# Mutating a nanobody against a Bacteroidota acyl-CoA thioesterase

The target is an acyl-CoA thioesterase from Bacteroidota, possibly a single domain of the enzyme: MKHTTELKIRGYHLDGYGHVNNARYLELLEEARWQYLDIINAKSYFEERNLAFVVVNINISYKYPITQGQTLRIETEPSKKGNTSWIFHQIGYLNDSSTQVIDAVVTFVLLDAKTGKPVKVNEEMQEVLLPR

The starting binder is a nanobody (VHH): QVQLVESGGGLVRTGGSLRLSCAASGSTSDIYQWKWYRQAPGLQREWIATIFDSGKPFYASSVEGRFTGSRENEETVYLYLNNLEPEDTAVYYCEVFIRSLRQSYWGQGTQVTVSS

Here is the predicted structure of the unmutated complex.
């Protein structure tokens, strides 16, 4: 499943050159990931199974600068990556156009909160994180 | 608005069985998850089962093998409680999550009491 998040760019997002700061994009991507997690009711699952959601890597490309008054439209889609890891692929577009602003691959794991160790991918996790 | 009614609780001896039901009414067309919880007096609420819209059930380790969840139709699920023990005594709650509303709804609960 893919989810779309629309975020209006404000003056406090901008750097001294008048465009969204590189680090601000990470915060905007995080908001989009939380919106996805809310839609699939993932927080309840994490609490019930004593799991911590932890981002372990972000690979981001900055393709087009944006400024105050524009909208960043982020499409967020998860997938399985390996035995213990997952990906959010997040592409941000300018307004309602096809112009890509950012393209990010966010790698995350679910940790057992008691042991601090990543939990192996299982069938329940796939039902929770990859709804049809 | 969604309303949930649990039923089927009661008093049963150790080793006995009960069937709980959770019936949903109202705007029920997009129930994504059916969940069962229980709460004994003085304890925190414990998750015990989830039934997804796919029909697949998953259980807490404390009840796996003894409890079975099934979906009767889009508005009703059952929880079969088998080989009951005194530590299963609790109020059992049903929760549904409606994806289009991004919201959970809870029933009022049904009491299960397991006697020695």
């Amino acid at each position: 499943m893919k989810h779309t998040t629309e975020l209006k760019i404000r003056g406090y997002h901008l750097d001294g050159y008048g465009h969204v700061n590189n680090a601000r994009y990470l915060e905007l991507l995080e908001e989009a990931r939380w919106q996805y997690l809310d839609i699939i009711n993932a927080k309840s699952y994490f609490e019930e199974r004593n799991l911590a959601f932890v981002v372990v890597n972000i690979n981001i490309s900055y393709k087009y600068p944006i400024t105050q008054g524009q909208t960043l439209r982020i499409e967020t889609e998860p997938s399985k990556k390996g035995n213990t890891s997952w990906i959010f692929h997040q592409i941000g577009y300018l307004n309602d156009s096809s112009t890509q602003v950012i393209d990010a691959v966010v790698t995350f794991v679910l940790l057992d909160a008691k042991t601090g160790k990543p939990v192996k991918v299982n069938e329940e996790m796939q039902e929770v994180l990859l709804p049809r | 608005q969604v309303q949930l009614v649990e039923s089927g609780g009661g008093l049963v001896r150790t080793g006995g069985s009960l069937r709980l039901s959770c019936a949903a009414s109202g705007s029920t067309s997009d129930i994504y998850q059916w969940k069962w919880y229980r709460q004994a007096p003085g304890l925190q609420r414990e998750w015990i089962a989830t039934i997804f819209d796919s029909g697949k059930p998953f259980y807490a380790s404390s009840v796996e093998g003894r409890f079975t969840g099934s979906r009767e139709n889009e508005e009703t699920v059952y929880l079969y409680l088998n080989n009951l023990e005194p530590e299963d005594t609790a109020v059992y709650y049903c929760e549904v999550f409606i994806r289009s509303l991004r919201q959970s709804y809870w029933g009022q609960g049904t009491q299960v009491t397991v006697s020695s």

The site is largely helical. One stretch of the target presents hydrophobic I39 and I40, polar N41 and S44, and charged E48 and R49, which meet the binder's CDR1, CDR3 and framework. Another places acidic E123, E124 and E127 beside V128 and faces mainly CDR2. Numbering is sequential along each chain and follows no antibody scheme.

Every structure and outcome here comes from a prediction model, and nothing has been measured. Each variant is built from and compared with the incumbent, the best design so far.

## 1. F to D at position 97

The binder's F97, in CDR3, rests against the target's I39 and N41. The variant shows a large loss of predicted affinity, and the model cannot place it reliably. A small, charged carboxylate is probably a poor substitute for a ring beside hydrophobic I39.

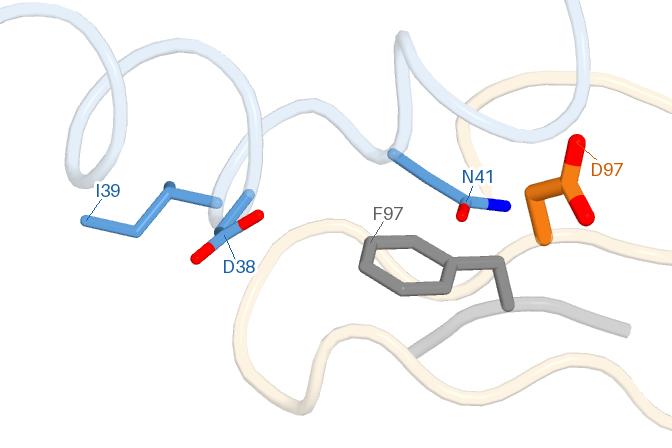
The F to D mutation at position 97 near the target's D38, I39 and N41, with the old side chain gray, the new one orange and target residues blue. Each close-up shows one of several predicted models, with close polar atoms joined by dashes; a bond that most other predictions lack is treated as absent in the text.

## 2. F to R at position 58

F58, in CDR2, lies against the target's E123, E124 and E127. By the model's reckoning, the variant is a weaker binder than the incumbent. It docks differently, with R58 forming a salt bridge to the target's E75, touching Y93 and hydrogen bonding to S97. Although the original neighbours are acidic, they seem better served by a flat ring than by another positive charge.

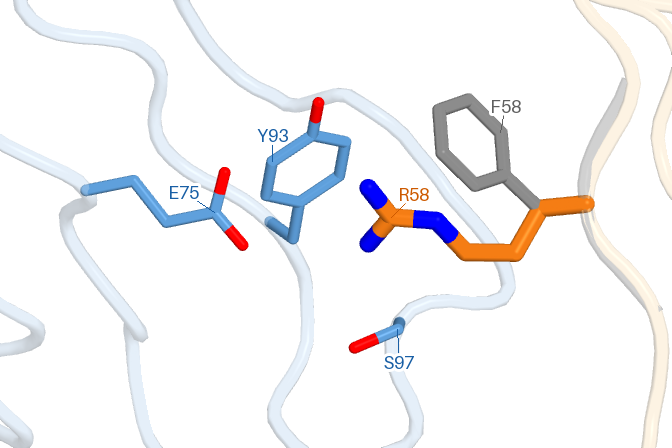
The F to R mutation at position 58 with the target's E75, Y93 and S97, the incumbent overlaid on the variant's pose.

## 3. R to F at position 99

R99, in CDR3, contacts the target's I39. With F in its place, predicted affinity stays about where it was. The pose changes, however, and F99 meets the target's Y62, K63, Y64 and P65. The tie therefore does not show that F can replace R at the original site, and the mutation is not kept.

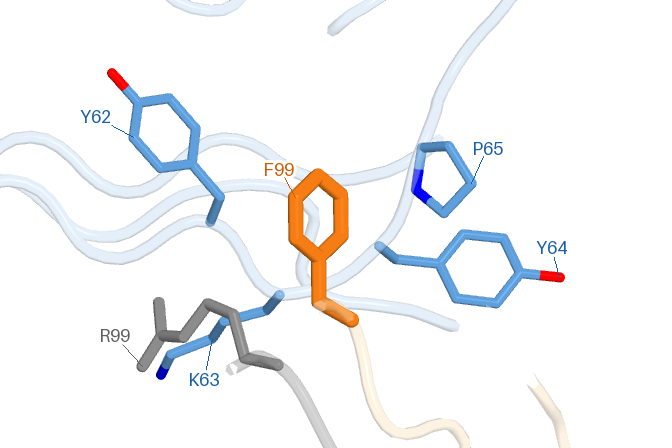
The R to F mutation at position 99 with the target's Y62, K63, Y64 and P65, the incumbent overlaid on the variant's pose.

## 4. K to N at position 35

K35, in CDR1, hydrogen bonds to the target's S44 and lies along E48, with which it forms a salt bridge. The mutation is predicted to be highly detrimental to binding, and no dependable complex emerges. N is shorter and neutral, so it presumably lacks both the reach and the charge to pair with E48.

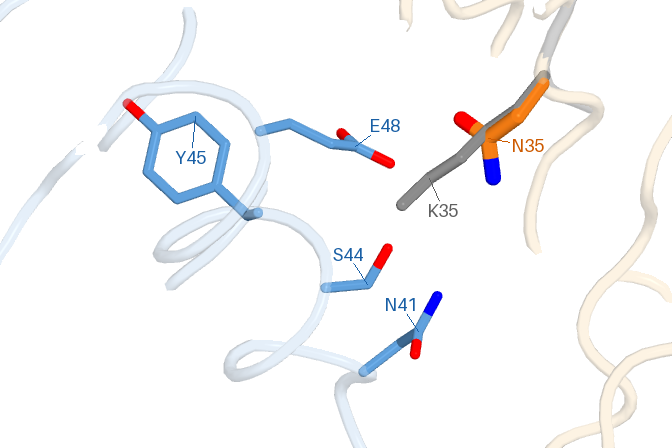
The K to N mutation at position 35 near the target's S44, Y45 and E48, the variant overlaid on the incumbent's pose.

## 5. R to V at position 99

The incumbent still has R99 against the target's I39. With V in place, the modelled binder underperforms the incumbent by a wide margin, and its position is uncertain. A short hydrophobic side chain apparently cannot replace the length and polar tip of R, even beside a hydrophobic partner.

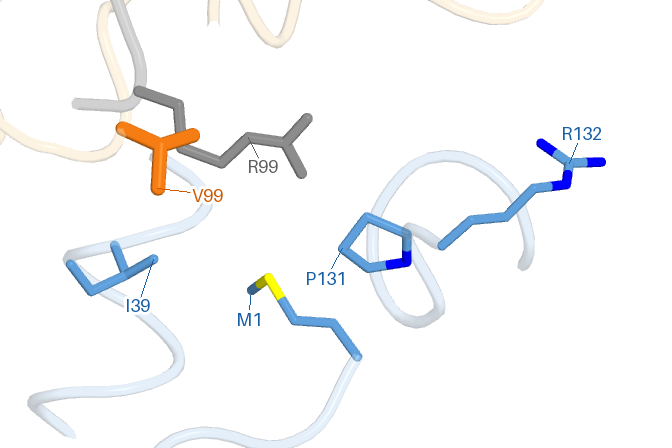
The R to V mutation at position 99 near the target's M1, I39, P131 and R132.

## 6. K to R at position 35

This mutation retains the positive charge of K35, which engages the target's S44 and E48. The result is a loss of predicted affinity. R35 preserves the salt bridge but gives up the S44 hydrogen bond and the close packing with E48. The binder's E95 no longer sits near the like-charged E48, yet that relief is evidently insufficient. Since R costs less than N, both the charge and the shape of K probably matter.

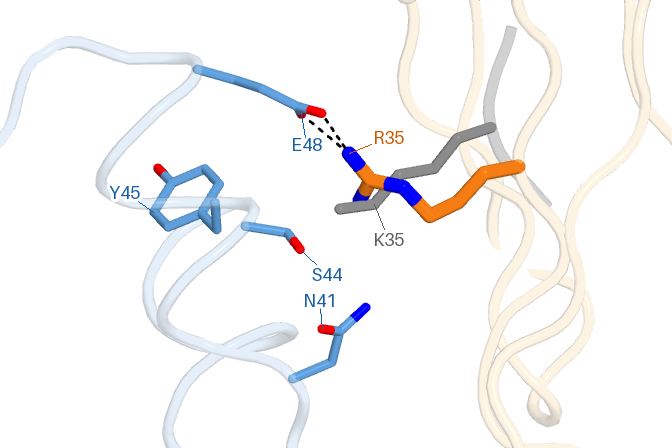
The K to R mutation at position 35 near the target's N41, S44, Y45 and E48.

## 7. R to W at position 102

R102, in CDR3, also leans on the target's I39. The model rates the variant a far weaker binder than the incumbent and finds no convincing placement for it. The broad, rigid indole may be too bulky for a space that flexible R can fit.

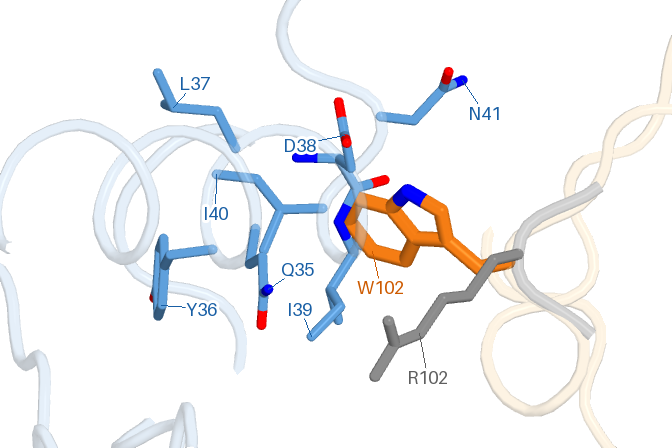
The R to W mutation at position 102 near target residues Q35 to N41, the variant overlaid on the incumbent's pose.

## 8. Y to N at position 32

Y32, in CDR1, touches the target's I40 and P131 and hydrogen bonds to the backbone of E127. With N there, predicted affinity falls sharply and the docking becomes unreliable. N can form hydrogen bonds, but it probably offers too little reach and nonpolar surface to cover I40.

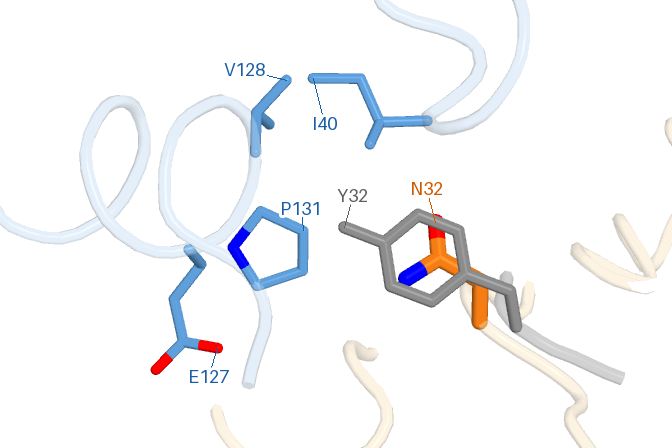
The Y to N mutation at position 32 near the target's I40, E127, V128 and P131.

## 9. F to G at position 97

This mutation removes the ring with which F97 meets the target's I39 and N41. It is expected to be very damaging to binding, and the model settles on no clear arrangement. Because G adds no charge yet fares poorly like D, loss of the ring is the simplest shared explanation, though G may also loosen the loop.

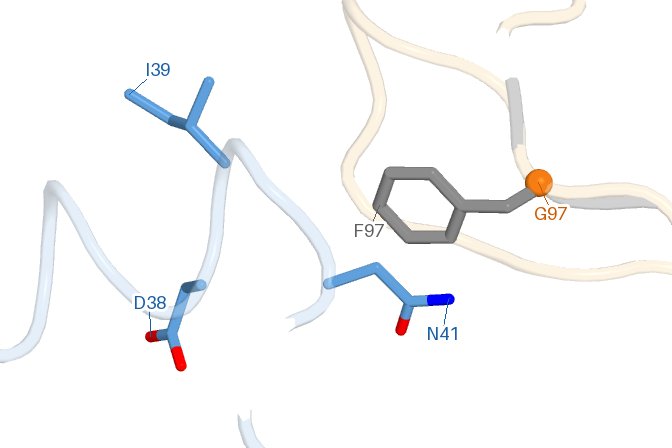
The F to G mutation at position 97 near the target's D38, I39 and N41, the variant overlaid on the incumbent's pose.

## 10. D to N at position 53

D53, in CDR2, has no persistent partner on the target. With N in place, the binder appears to match the incumbent in predicted affinity. N53 likewise makes no lasting contact, which suggests that the charge here matters little. The incumbent is retained.

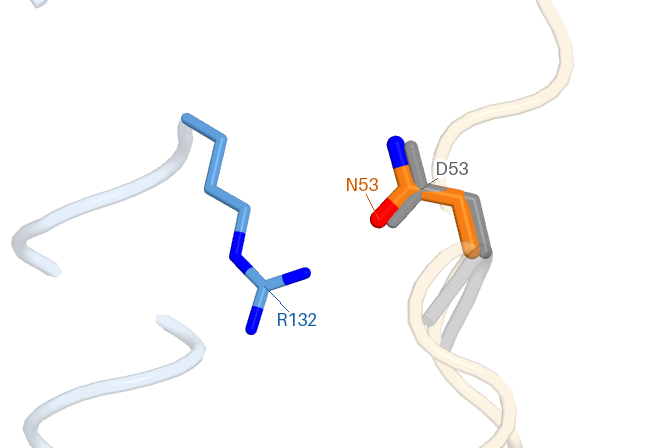
The D to N mutation at position 53, shown with the target's R132.

## 11. F to L at position 52

F52, in CDR2, sits against the target's E127 and V128. The variant brings a large gain in predicted affinity and becomes the incumbent.

L52 keeps the same partners, but the interface shifts around it. The binder's F58 gains contact with the target's Y45 and V128, and the backbone of its Y59 hydrogen bonds to the target's R49. Meanwhile Y32 loses its hold on P131 and the E127 backbone, and K35 no longer lies closely along E48. The smaller side chain plausibly lets CDR2 seat more snugly, outweighing these losses.

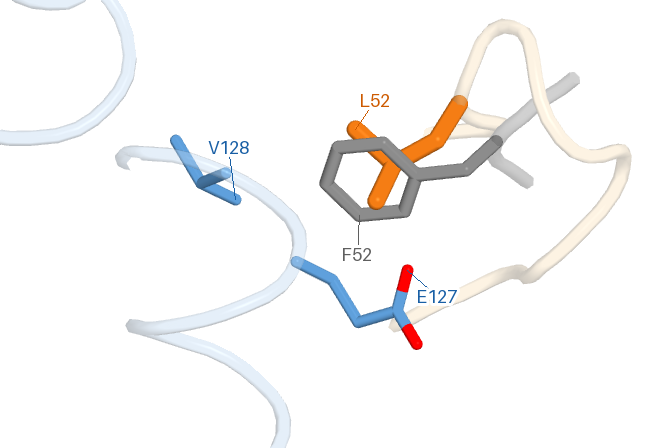
The F to L mutation at position 52 with the target's E127 and V128.

## 12. R to I at position 99

In the incumbent, which now carries L52, R99 still touches the target's I39. By the model's estimate, the variant is a much weaker binder. Yet I99 contacts the target's M1, I39 and I40, and the binder's F58 additionally reaches R49. These contacts do not explain the loss, and show that a broader hydrophobic footprint need not improve a design.

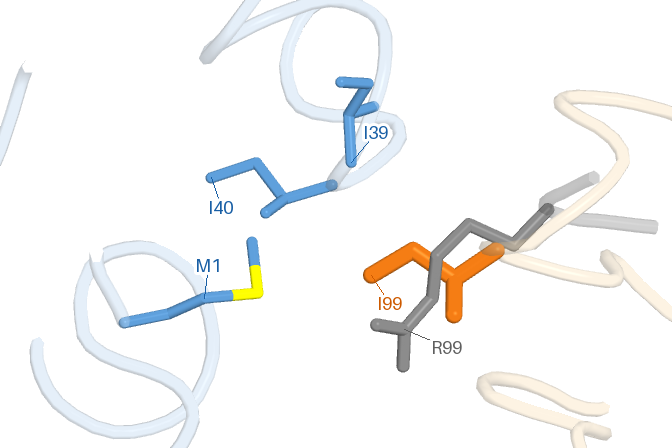
The R to I mutation at position 99 with the target's M1, I39 and I40.

## 13. R to L at position 102

R102 borders the target's I39. With L substituted, predicted affinity rises, and the variant becomes the incumbent, carrying both L52 and L102. L102 touches D38 as well as I39, and the binder's K56 regains a salt bridge to the target's E127. Set beside the result for W, obtained before the mutation at position 52, this suggests that a medium-sized aliphatic group fits where a large ring does not.

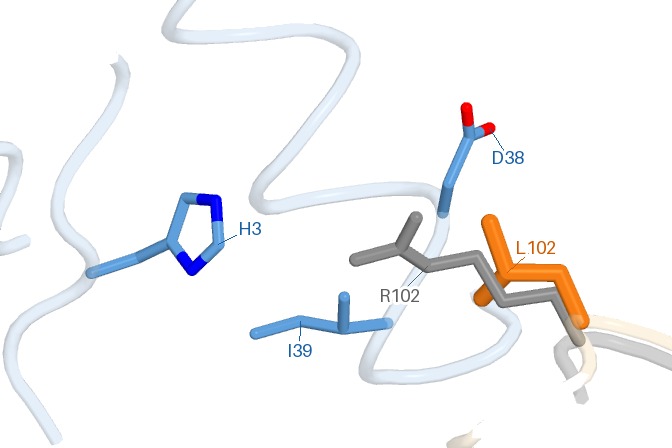
The R to L mutation at position 102 with the target's H3, D38 and I39.

## 14. R to L at position 99

In this incumbent, R99 both rests on the target's I39 and hydrogen bonds to its backbone. The mutation is predicted to impair binding severely, and the model yields no trustworthy complex. L could supply nonpolar contact, but its side chain cannot donate a hydrogen bond, which may be the decisive difference.

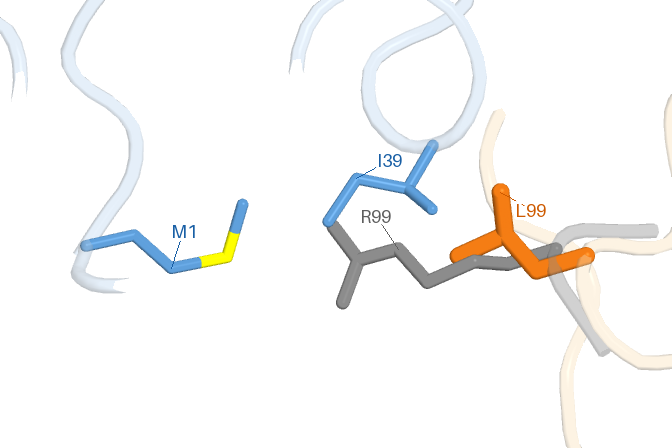
The R to L mutation at position 99 near the target's M1 and I39, the variant overlaid on the incumbent's pose.

## 15. R to G at position 99

This mutation removes the side chain through which R99 grips the target's I39 and its backbone. With G in place, the modelled binder falls far short of the incumbent and has no well-defined position. Together with V, I, L and the relocated F variant, this suggests that the site favors a long side chain with a polar end.

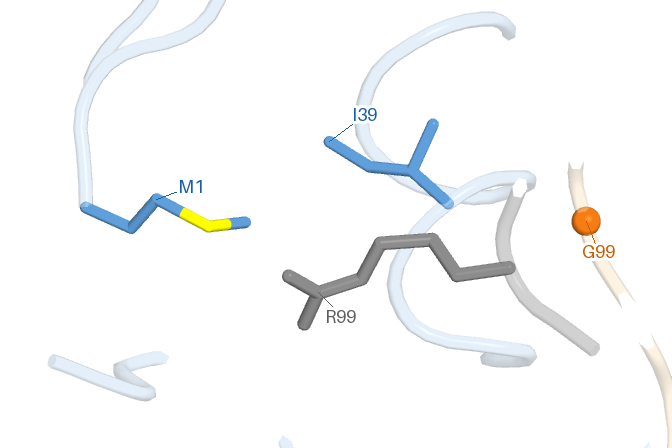
The R to G mutation at position 99 near the target's M1 and I39, the variant overlaid on the incumbent's pose.

## The final design and what the target favors

The best design combines F to L at position 52 with R to L at position 102. It is predicted to bind far better than the starting nanobody, and its interface is modelled with confidence.

Final sequence: QVQLVESGGGLVRTGGSLRLSCAASGSTSDIYQWKWYRQAPGLQREWIATILDSGKPFYASSVEGRFTGSRENEETVYLYLNNLEPEDTAVYYCEVFIRSLLQSYWGQGTQVTVSS

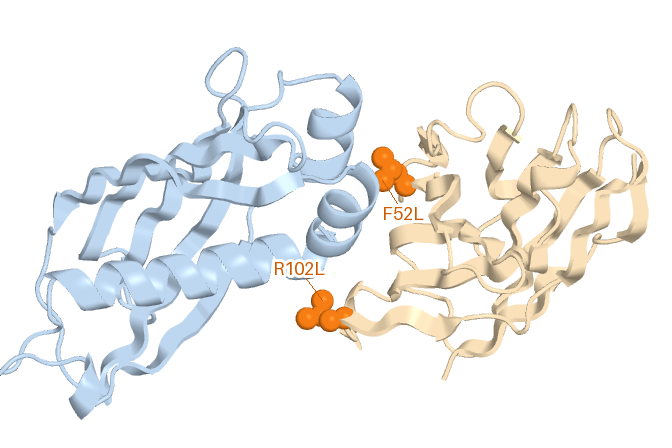
The whole final complex, with the target pale blue, the binder pale orange and the side chains that differ from the start as orange spheres.

The predictions favor medium-sized aliphatic side chains at two binder positions: L52 against the target's E127 and V128, and L102 against D38 and I39. They favor rings at three others, with Y32 on the target's I40, F97 by N41, and F58 across Y45, E124 and V128. They also favor two particular basic residues, K35 for the target's S44 and E48, and R99 for I39 and its backbone.

Several supporting contacts remain untested by mutation. The binder's Q33 and T50 hydrogen bond to the target's N41 and E48 respectively, W47 covers E48 and R49, the Y59 backbone bonds to R49, and K56 pairs with E123 and E127.

The predictions argue against small replacements for the rings at binder positions 32 and 97, R at 58, W at 102, N or even R at 35, and aliphatic residues or G at 99. Neighbouring chemistry alone is a poor guide: beside the same target residue, I39, the model prefers L at position 102 but R at position 99.